# Mutating an antibody Fv against a Fusobacterium ACT domain-containing protein

The starting design is an antibody Fv that sits with both chains against its target, an ACT domain-containing protein from Fusobacterium.

Target sequence: MTTLYIKARYTPWTLSRLMGLTSRLGILIRNISLDVEEKDSTISISFEEELSKSTHLKKQIERLVDVFEVKEA

Starting design: VH: QVQLVQSGAEVKKPGASVKVSCKASGYNFTDGSIHWVRQAPGQRLEWMGWIDPDKGYTRYSQKFQDRVTITRDTSTTTAYMELSSLRSEDTAVYYCALTDYEEGIDAFDIWGQGTMVTVSS VL: DIVMTQSPDSLAVSLGERATINCKSSQSLDDFIYGNNYLAWYQQKPGQPPNLLIYWASSRASGVPDRFSGSGSGTDFTLTISSLQAEDVAVYYCHQLFSIPLTFGGGTKVEIK

In silico complex, binder last:
């Protein structure tokens, strides 16, 4: 079980870009939550995948527009 | 009317720094993201980085990460881009651009007029 | 980095004729949830900043004439000018807004034949 914490600017499209990326990479999401405060969002995403896929996903999320940082729990 | 007005042209020597300003008006400054894009003569547009004016968060192109700093002053509704350690290949027109100031548009729909920065010995 | 490749590099079209510009991205720009494609098209005339024509691959920006249309999805996108006017002489750029760096295509110069 890997959990990523994503800090991003909240826009109508922030979550959809993230979902497009996870779908493209074939990631099986176990849990996702979105917490919004004003124009900022914190997204937690939990999944079970091989280390190489998890590391690749983290790097790709870090490059999404509006994403400020990604931390692994 | 939504508008971005940039500072005037600059001539610099190699090794110097330049700071370009981008004054925003006609909207709530914290509602949109400000991006910086440059264009060398005859070349494609090149994205440099962006700032979220509300919290001051920035992201940079890895190419410029070590030399670019983007800031803003919310009291004057102005964003700034500073590029250090200038070289002749940094000669370009530098633009600021605005996105996301209205819900539903995810593109650079308002551009500043551009600031020519010339780096010559 | 997502590489954006435009073709052709230049294009000469008679007034009133159709101009077609292609753009390919090295990665899909589709969100697969809402069907949005994070691609924009800009027009740039000499000495001017770019001007937004199309966002989300096919949505026309406010004030842009009906002769401009965008289509495509995933990695393959097209800008079409259905009836070229004299004022359409410019360079056209595609641009992806999916992941940083937010890369542009190399441009397509459109001229009157």
């Amino acid at each position: 079980m890997t959990t990523l914490y994503i800090k991003a600017r909240y826009t109508p499209w922030t979550l959809s870009r993230l979902m497009g990326l996870t779908s493209r990479l074939g990631i099986l999401i176990r849990n996702i939550s979105l917490d919004v405060e004003e124009k900022d969002s914190t997204i937690s995403i939990s999944f079970e995948e091989e280390l190489s896929k998890s590391t690749h996903l983290k790097k790709q999320i870090e490059r999404l527009v509006d994403v400020f940082e990604v931390k692994e729990a | 009317q939504v508008q971005l007005v940039q500072s005037g042209a600059e001539v610099k020597k190699p090794g110097a720094s330049v700071k370009v300003s981008c004054k925003a008006s006609g909207y709530n400054f914290t509602d949109g993201s400000i991006h910086w894009v440059r264009q060398a003569p005859g070349q494609r547009l090149e994205w440099m980085g962006w700032i979220d004016p509300d919290k001051g968060y920035t992201r940079y192109s890895q190419k410029f990460q070590d030399r670019v700093t983007i800031t803003r002053d919310t009291s004057t509704t102005t964003a700034y881009m500073e590029l250090s350690s200038l070289r002749s290949e940094d000669t370009a027109v530098y633009y600021c651009a605005l996105t996301d100031y209205e819900e539903g548009i995810d593109a650079f729909d308002i551009w500043g007029q551009g600031t020519m920065v010339t780096v010559s010995s | 980095d997502i590489v954006m490749t435009q073709s052709p590099d230049s294009l000469a079209v008679s007034l009133g004729e159709r101009a077609t510009i292609n753009c390919k991205s090295s990665q899909s720009l589709d969100d697969f949830i809402y069907g949005n494609n994070y691609l924009a098209w800009y027009q740039q005339k000499p000495g001017q900043p770019p001007n937004l024509l199309i966002y989300w691959a096919s949505s026309r920006a406010s004030g842009v004439p009906d002769r401009f249309s965008g289509s495509g999805s995933g990695t393959d996108f097209t800008l079409t000018i259905s009836s070229l006017q004299a004022e359409d002489v410019a360079v056209y750029y595609c641009h992806q807004l999916f992941s940083i760096p937010l890369t542009f295509g190399g441009g397509t110069k459109v001229e009157i034949k």

Numbering runs sequentially along each chain, not by an antibody scheme. Heavy-chain CDR-H1 and CDR-H2 cover the target's strand residues Arg9 and Phe68 and its charged Glu38–Lys39–Asp40 stretch, while CDR-H3 reaches target Trp13 and Arg17. Light-chain CDR-L1 lies along the target helix from Ser16 to Arg24, and CDR-L3 pairs with the target backbone at Arg63 and Val65.

All structures and outcomes here come from computation, not from experiment.

## 1. Light-chain Phe98→Tyr

Predicted binding after light-chain Phe98→Tyr is stronger. In CDR-L3, the phenylalanine rests against target Arg17, Arg24 and Leu64, and its backbone hydrogen-bonds to that of Val65. Tyrosine gives up Arg24, keeps the rest and adds hydrogen bonds to the target backbone at Arg17 and Leu21. The new hydroxyl probably helps by tying the ring to the helix. The mutation is kept.

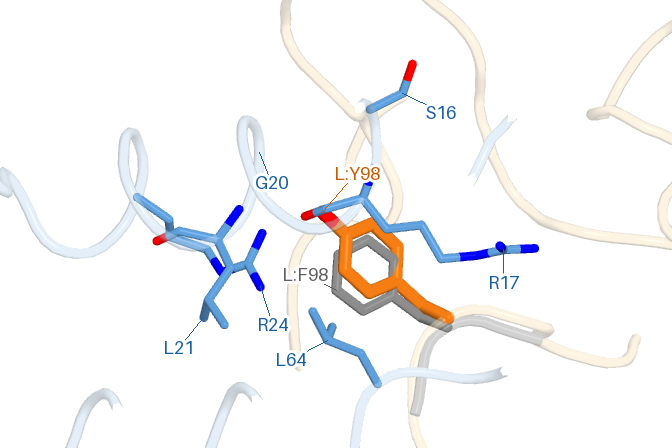
Light-chain Phe98→Tyr, with the old side chain in gray, the new one in orange and target residues, including Arg17, Leu21 and Leu64, in blue. Each close-up shows one of several predicted models, with close polar atoms joined by dashes; only those that persist from model to model count as bonds in the text.

## 2. Light-chain Tyr98→His

Bottom line on light-chain Tyr98→His: poorer predicted binding than the best design so far. Histidine preserves the backbone pairing with target Val65 but loses both hydrogen bonds to the helix and the packing against Arg17 and Leu64. The smaller ring seems unable to span this space, and tyrosine stays.

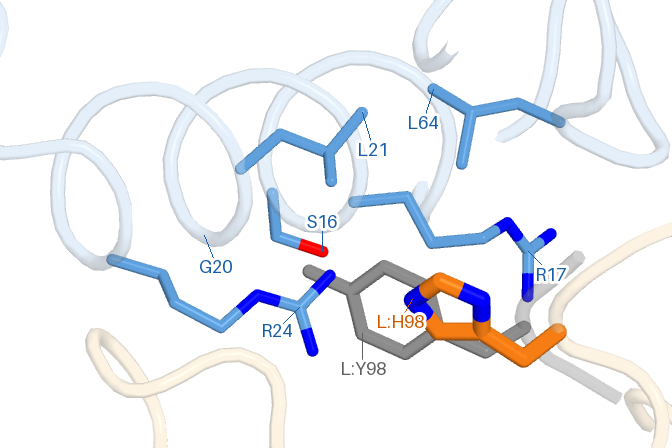
Light-chain Tyr98→His beside target Arg17, Leu21 and Leu64.

## 3. Heavy-chain Thr99→Ile

Modeling suggests that, upon heavy-chain Thr99→Ile, the binder gains affinity for the target. Neither residue makes a lasting target contact from this CDR-H3 position, so the effect is presumably indirect. Elsewhere, heavy-chain Trp50 gains a hydrogen bond to the target's Val65 backbone. Target Arg9 now packs against heavy-chain Asp52 and hydrogen-bonds to the backbone of heavy-chain Thr30 instead of Asp31. Isoleucine is carried forward.

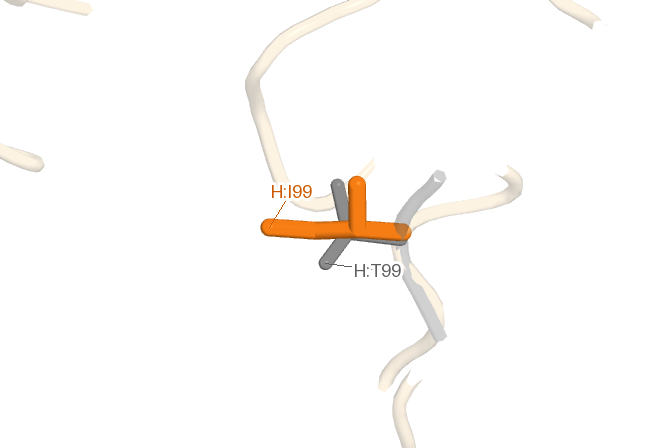
Heavy-chain Thr99→Ile, with no target residue near enough to draw.

## 4. Heavy-chain Thr30→Trp

Introduced into the best design so far, heavy-chain Thr30→Trp produces a predicted loss in binding. The backbone hydrogen bond from this CDR-H1 position to target Arg9 disappears, and tryptophan only grazes Arg9 and Lys39. Its bulk may shift the loop without offering useful packing in return. Threonine stays.

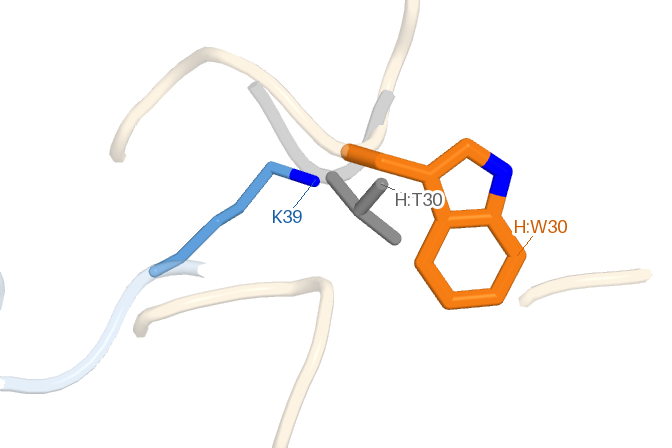
Heavy-chain Thr30→Trp near target Lys39.

## 5. Heavy-chain Asp54→Tyr + light-chain Ser99→Tyr

As far as predicted binding goes, heavy-chain Asp54→Tyr + light-chain Ser99→Tyr is beneficial. In CDR-H2, the aspartate touches target Lys39 but sits close to the similarly negative Asp40. Tyrosine removes that repulsion, lies against both residues and hydrogen-bonds to Glu38.

In CDR-L3, the serine contacts only target Arg63, whereas tyrosine also reaches Leu64 and hydrogen-bonds to Arg24. Losses include the salt bridge from light-chain Asp1 to target Arg63 and the bond from light-chain Tyr98 to target Leu21. Either mutation could account for the gain, and both are kept.

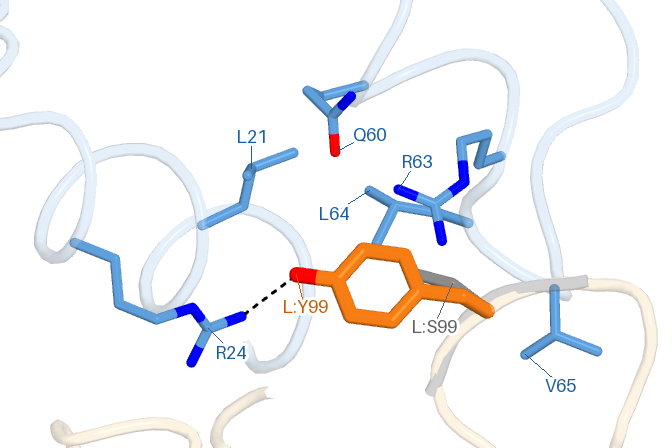
Light-chain Ser99→Tyr with target Arg24, Arg63 and Leu64.

## 6. Heavy-chain Tyr57→Met + light-chain Phe32→Asn

Here's what heavy-chain Tyr57→Met + light-chain Phe32→Asn does to this binder: it raises predicted affinity. In CDR-H2, methionine maintains the contact with target Phe68 but drops tyrosine's hydrogen bond and packing with Lys7. In CDR-L1, phenylalanine leans on target Arg24, while asparagine merely brushes Gly20, Ser23 and Arg24. Although heavy-chain Tyr54 gains packing against target Glu38, the contacts don't really explain the improvement. Both mutations go forward.

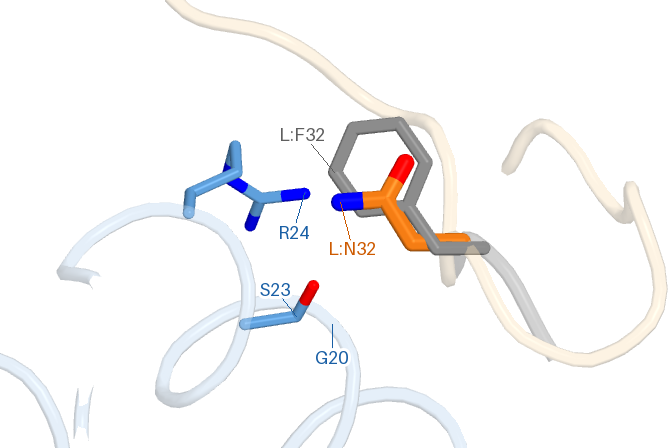
Light-chain Phe32→Asn facing target Gly20, Ser23 and Arg24.

## 7. Light-chain Tyr34→Phe

Computed binding after light-chain Tyr34→Phe is about the same. Either ring sits against target Ser16 from CDR-L1, so this hydroxyl appears dispensable, unlike the one added at light-chain position 98. The design retains tyrosine.

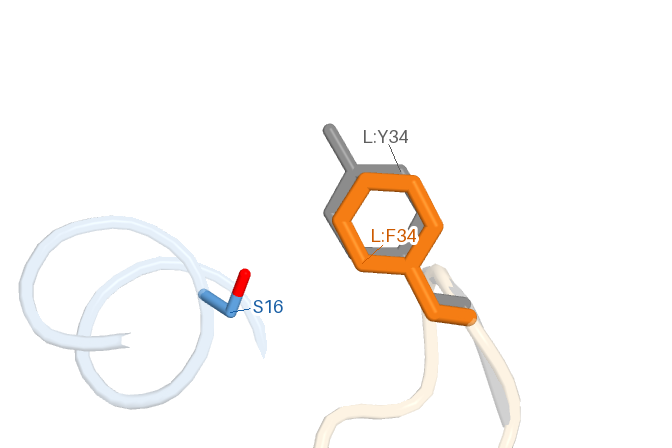
Light-chain Tyr34→Phe next to target Ser16.

## 8. Heavy-chain Asp106→Asn

Bottom line on heavy-chain Asp106→Asn: predicted binding is essentially unaffected. This CDR-H3 residue loses its salt bridge to target Arg17, but the similarly sized amide still rests on Trp13. The charge may matter little, or new contacts may compensate: heavy-chain Trp50 meets target Asp66, and heavy-chain Ile99 meets target Trp13. Aspartate stays.

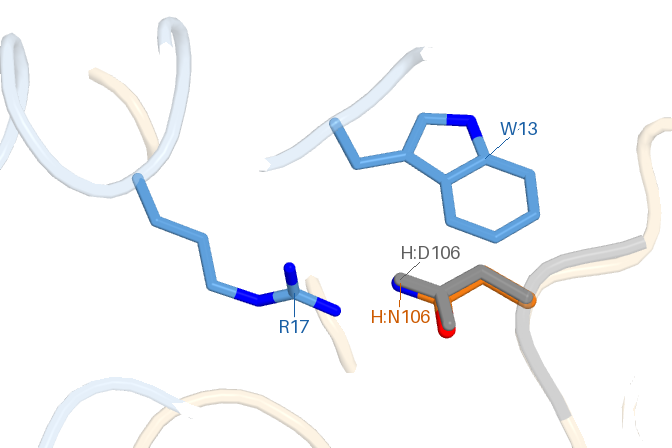
Heavy-chain Asp106→Asn with target Trp13 and Arg17.

## 9. Heavy-chain Asp31→Glu + light-chain Tyr99→Val

Modeling suggests that, upon heavy-chain Asp31→Glu + light-chain Tyr99→Val, the binder loses a great deal of affinity. Glutamate preserves the CDR-H1 salt bridge to target Lys39 and adds packing there. Valine still touches target Arg63 and Leu64, but cannot replace tyrosine's hydrogen bond to Arg24.

Packing also thins elsewhere, as light-chain Ser28 leaves target Arg24 and heavy-chain Asp52 and Tyr54 leave target Phe68 and Asp40, respectively. Valine is the likelier culprit, though this mutant cannot separate the two changes. Neither is kept.

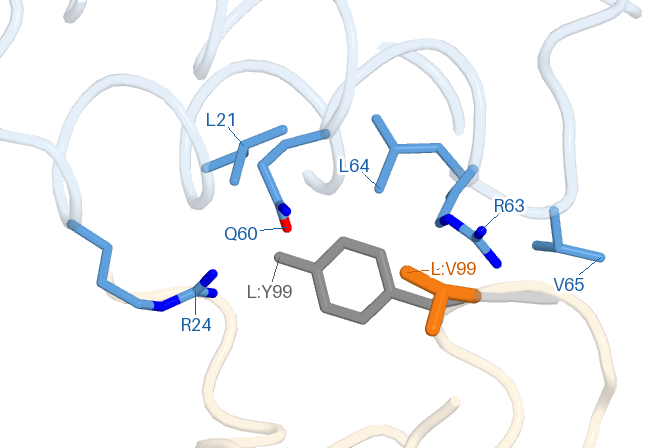
Light-chain Tyr99→Val beside target Arg24, Arg63 and Leu64.

## 10. Light-chain Ile33→Pro

Introduced into the best design so far, light-chain Ile33→Pro produces a predicted gain in binding. Isoleucine touches target Met19, while proline has no persistent contact of its own. Light-chain Tyr34 takes over Met19 and light-chain Asp30 gains a salt bridge to target Arg24, though a backbone hydrogen bond between light-chain Asp31 and target Gly20 is lost. Proline restricts the backbone and may hold CDR-L1 in a shape that serves its neighbors better. It is kept.

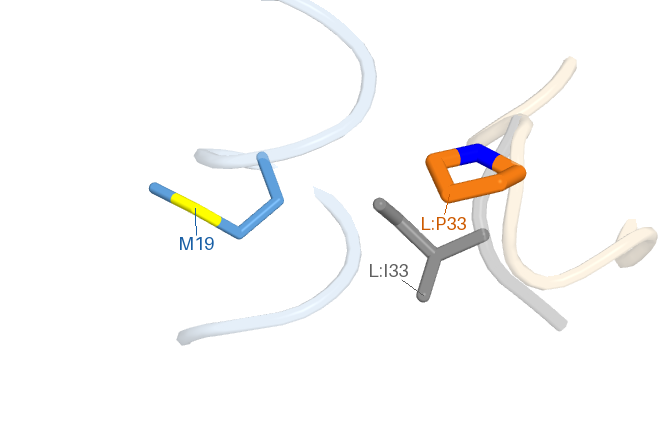
Light-chain Ile33→Pro near target Met19.

## 11. Heavy-chain Met57→Tyr + light-chain Tyr99→Ser

As far as modeled binding goes, heavy-chain Met57→Tyr + light-chain Tyr99→Ser is detrimental. Both restore starting residues. The heavy-chain tyrosine recovers its contacts with target Lys7, and light-chain Asp1 again pairs with target Arg63, but serine loses target Arg24 and Leu64. Together with mutant 9, this suggests that light-chain Tyr99 matters, although neither tests it alone. The best design so far is unchanged.

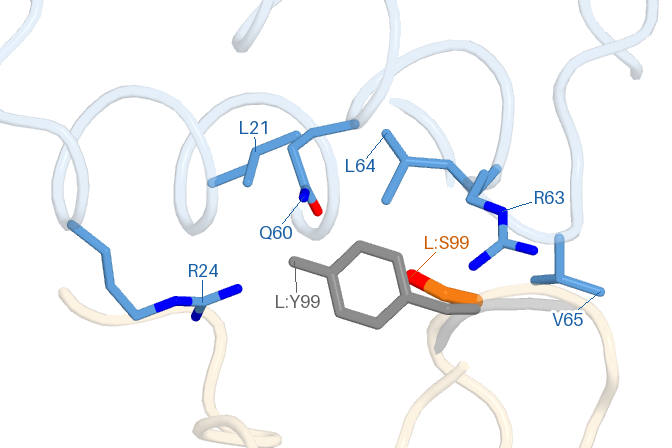
Light-chain Tyr99→Ser with target Arg24, Arg63 and Leu64.

## 12. Heavy-chain Gly104→Ser + light-chain Tyr98→Val

Here's what heavy-chain Gly104→Ser + light-chain Tyr98→Val does: it lowers predicted affinity. In CDR-H3, glycine and serine alike only skim target Trp13. Valine holds the backbone pairing with target Val65 but loses the hydrogen bond to Arg17 and the packing against Arg17 and Leu64. The resemblance to histidine in mutant 2 points to insufficient reach, though replacing a flexible glycine could also cost something. Both mutations are dropped.

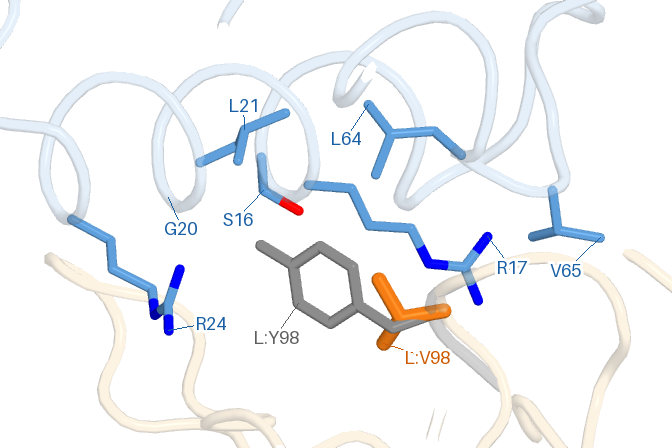
Light-chain Tyr98→Val among target Arg17, Leu64 and Val65.

## 13. Heavy-chain Asp31→Tyr + heavy-chain Tyr54→Asp

Binding after heavy-chain Asp31→Tyr + heavy-chain Tyr54→Asp is predicted to be weaker. The salt bridge to target Lys39 moves from heavy-chain position 31 to 54, and the new tyrosine simply lies against that lysine. The new aspartate loses the hydrogen bond to target Glu38 and the packing against Glu38 and Asp40, and brings its charge close to Glu38. An acid plausibly fits poorly here because the lysine is flanked by acids. Neither change is adopted.

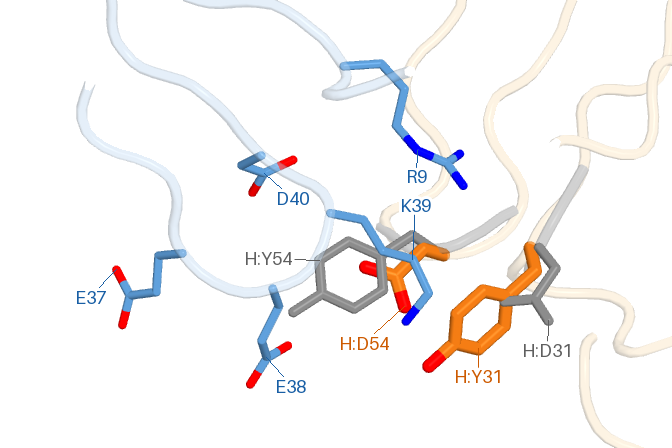
Heavy-chain Asp31→Tyr + Tyr54→Asp around target Glu38, Lys39 and Asp40.

## 14. Heavy-chain Tyr54→Asn + light-chain Tyr98→Gln

Bottom line on heavy-chain Tyr54→Asn + light-chain Tyr98→Gln: computed binding is about unchanged. Asparagine keeps only the contact with target Lys39, but brings no negative charge. Glutamine packs against target Arg17 and Leu64, hydrogen-bonds to Arg17 and retains the Val65 pairing, so reach and hydrogen bonding may matter more than a ring. New bonds from light-chain Gln27 to target Gln60 and Arg63, and from light-chain Asp31 to target Ser16, could be masking a loss. Both tyrosines stay.

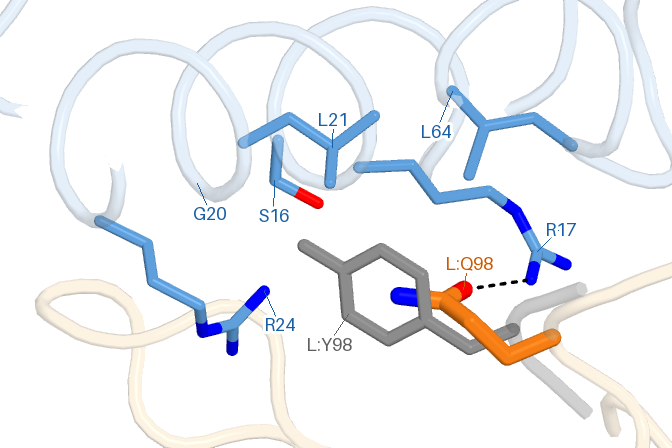
Light-chain Tyr98→Gln beside target Arg17, Leu21 and Leu64.

## 15. Light-chain Asp31→Leu

Modeling suggests that, upon light-chain Asp31→Leu, the binder's affinity falls sharply. Aspartate sits against target Ser16, whereas leucine settles onto Arg17 and Gly20. Light-chain Asp30 loses both its salt bridge and its backbone hydrogen bond to target Arg24, and light-chain Tyr34 comes off target Ser16. Gains elsewhere, including a bond from light-chain Tyr99 to target Gln60, don't make up for it. The hydrophobic replacement probably displaces CDR-L1, and it removes a negative charge beside an arginine-bearing helix. Aspartate stays.

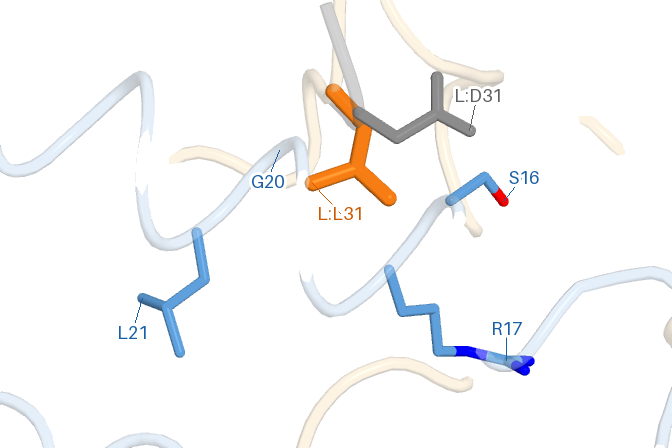
Light-chain Asp31→Leu with target Ser16, Arg17, Gly20 and Leu21.

## 16. Heavy-chain Asp106→Tyr

Introduced into the best design so far, heavy-chain Asp106→Tyr produces a loss in modeled binding. Tyrosine keeps target Trp13 and exchanges the Arg17 salt bridge for packing and hydrogen bonds with Arg17 and Asp66. Since asparagine is tolerated here, bulk is a likelier problem than lost charge. Consistent with crowding, heavy-chain Tyr101 loses target Trp13, and light-chain Tyr98 loses its bond to the target's Arg17 backbone. The mutation is dropped.

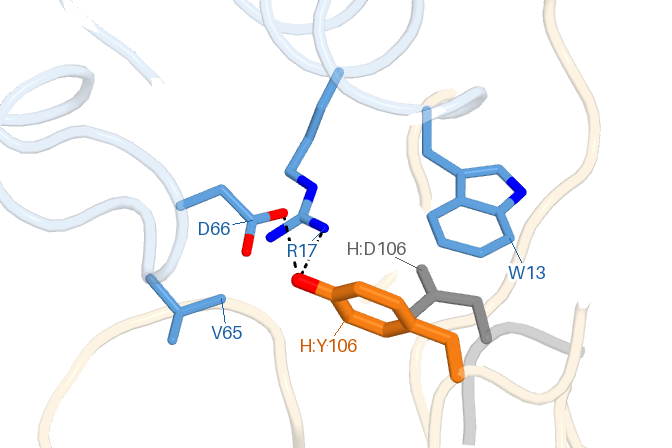
Heavy-chain Asp106→Tyr among target Trp13, Arg17, Val65 and Asp66.

## The final design and what this target wants

The overall best is mutant 10, predicted to bind far better than the start. It carries heavy-chain Asp54→Tyr + Tyr57→Met + Thr99→Ile and light-chain Phe32→Asn + Ile33→Pro + Phe98→Tyr + Ser99→Tyr.

Final design: VH: QVQLVQSGAEVKKPGASVKVSCKASGYNFTDGSIHWVRQAPGQRLEWMGWIDPYKGMTRYSQKFQDRVTITRDTSTTTAYMELSSLRSEDTAVYYCALIDYEEGIDAFDIWGQGTMVTVSS VL: DIVMTQSPDSLAVSLGERATINCKSSQSLDDNPYGNNYLAWYQQKPGQPPNLLIYWASSRASGVPDRFSGSGSGTDFTLTISSLQAEDVAVYYCHQLYYIPLTFGGGTKVEIK

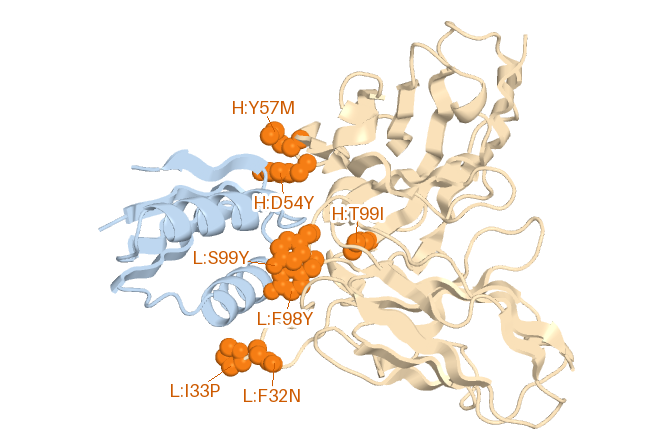
The whole final complex, with the target in pale blue, the binder in pale orange and side chains that differ from the start as orange spheres.

The predictions favor a CDR-L3 that pairs with the target backbone at Arg63 and Val65 while its side chains reach across to Arg17 and Arg24. Light-chain position 98 does best with a long, hydrogen-bonding side chain: tyrosine, or possibly glutamine. Tyrosine also looks preferable at light-chain 99, on the evidence of paired mutations. Along the helix, the favored CDR-L1 keeps light-chain Asp30 and Asp31 and has proline at 33.

On the heavy chain, the predictions favor Thr30 beside target Arg9, apparently an uncharged residue at 54, and a compact aspartate or asparagine at 106. Heavy-chain Trp50, Asp52, Met57 and Arg59 surround target Phe68, and heavy-chain Tyr101 covers the target's Thr11–Trp13 loop. Residues without lasting contacts count too, as heavy-chain Ile99 and light-chain Pro33 show.

The predictions argue against bulky rings at heavy-chain 30 and 106 and leucine at light-chain 31. Less certainly, they disfavor an acid at heavy-chain 54 and short side chains at light-chain 98 and 99. A side chain that gains contacts can still lower predicted affinity when its neighbors lose theirs.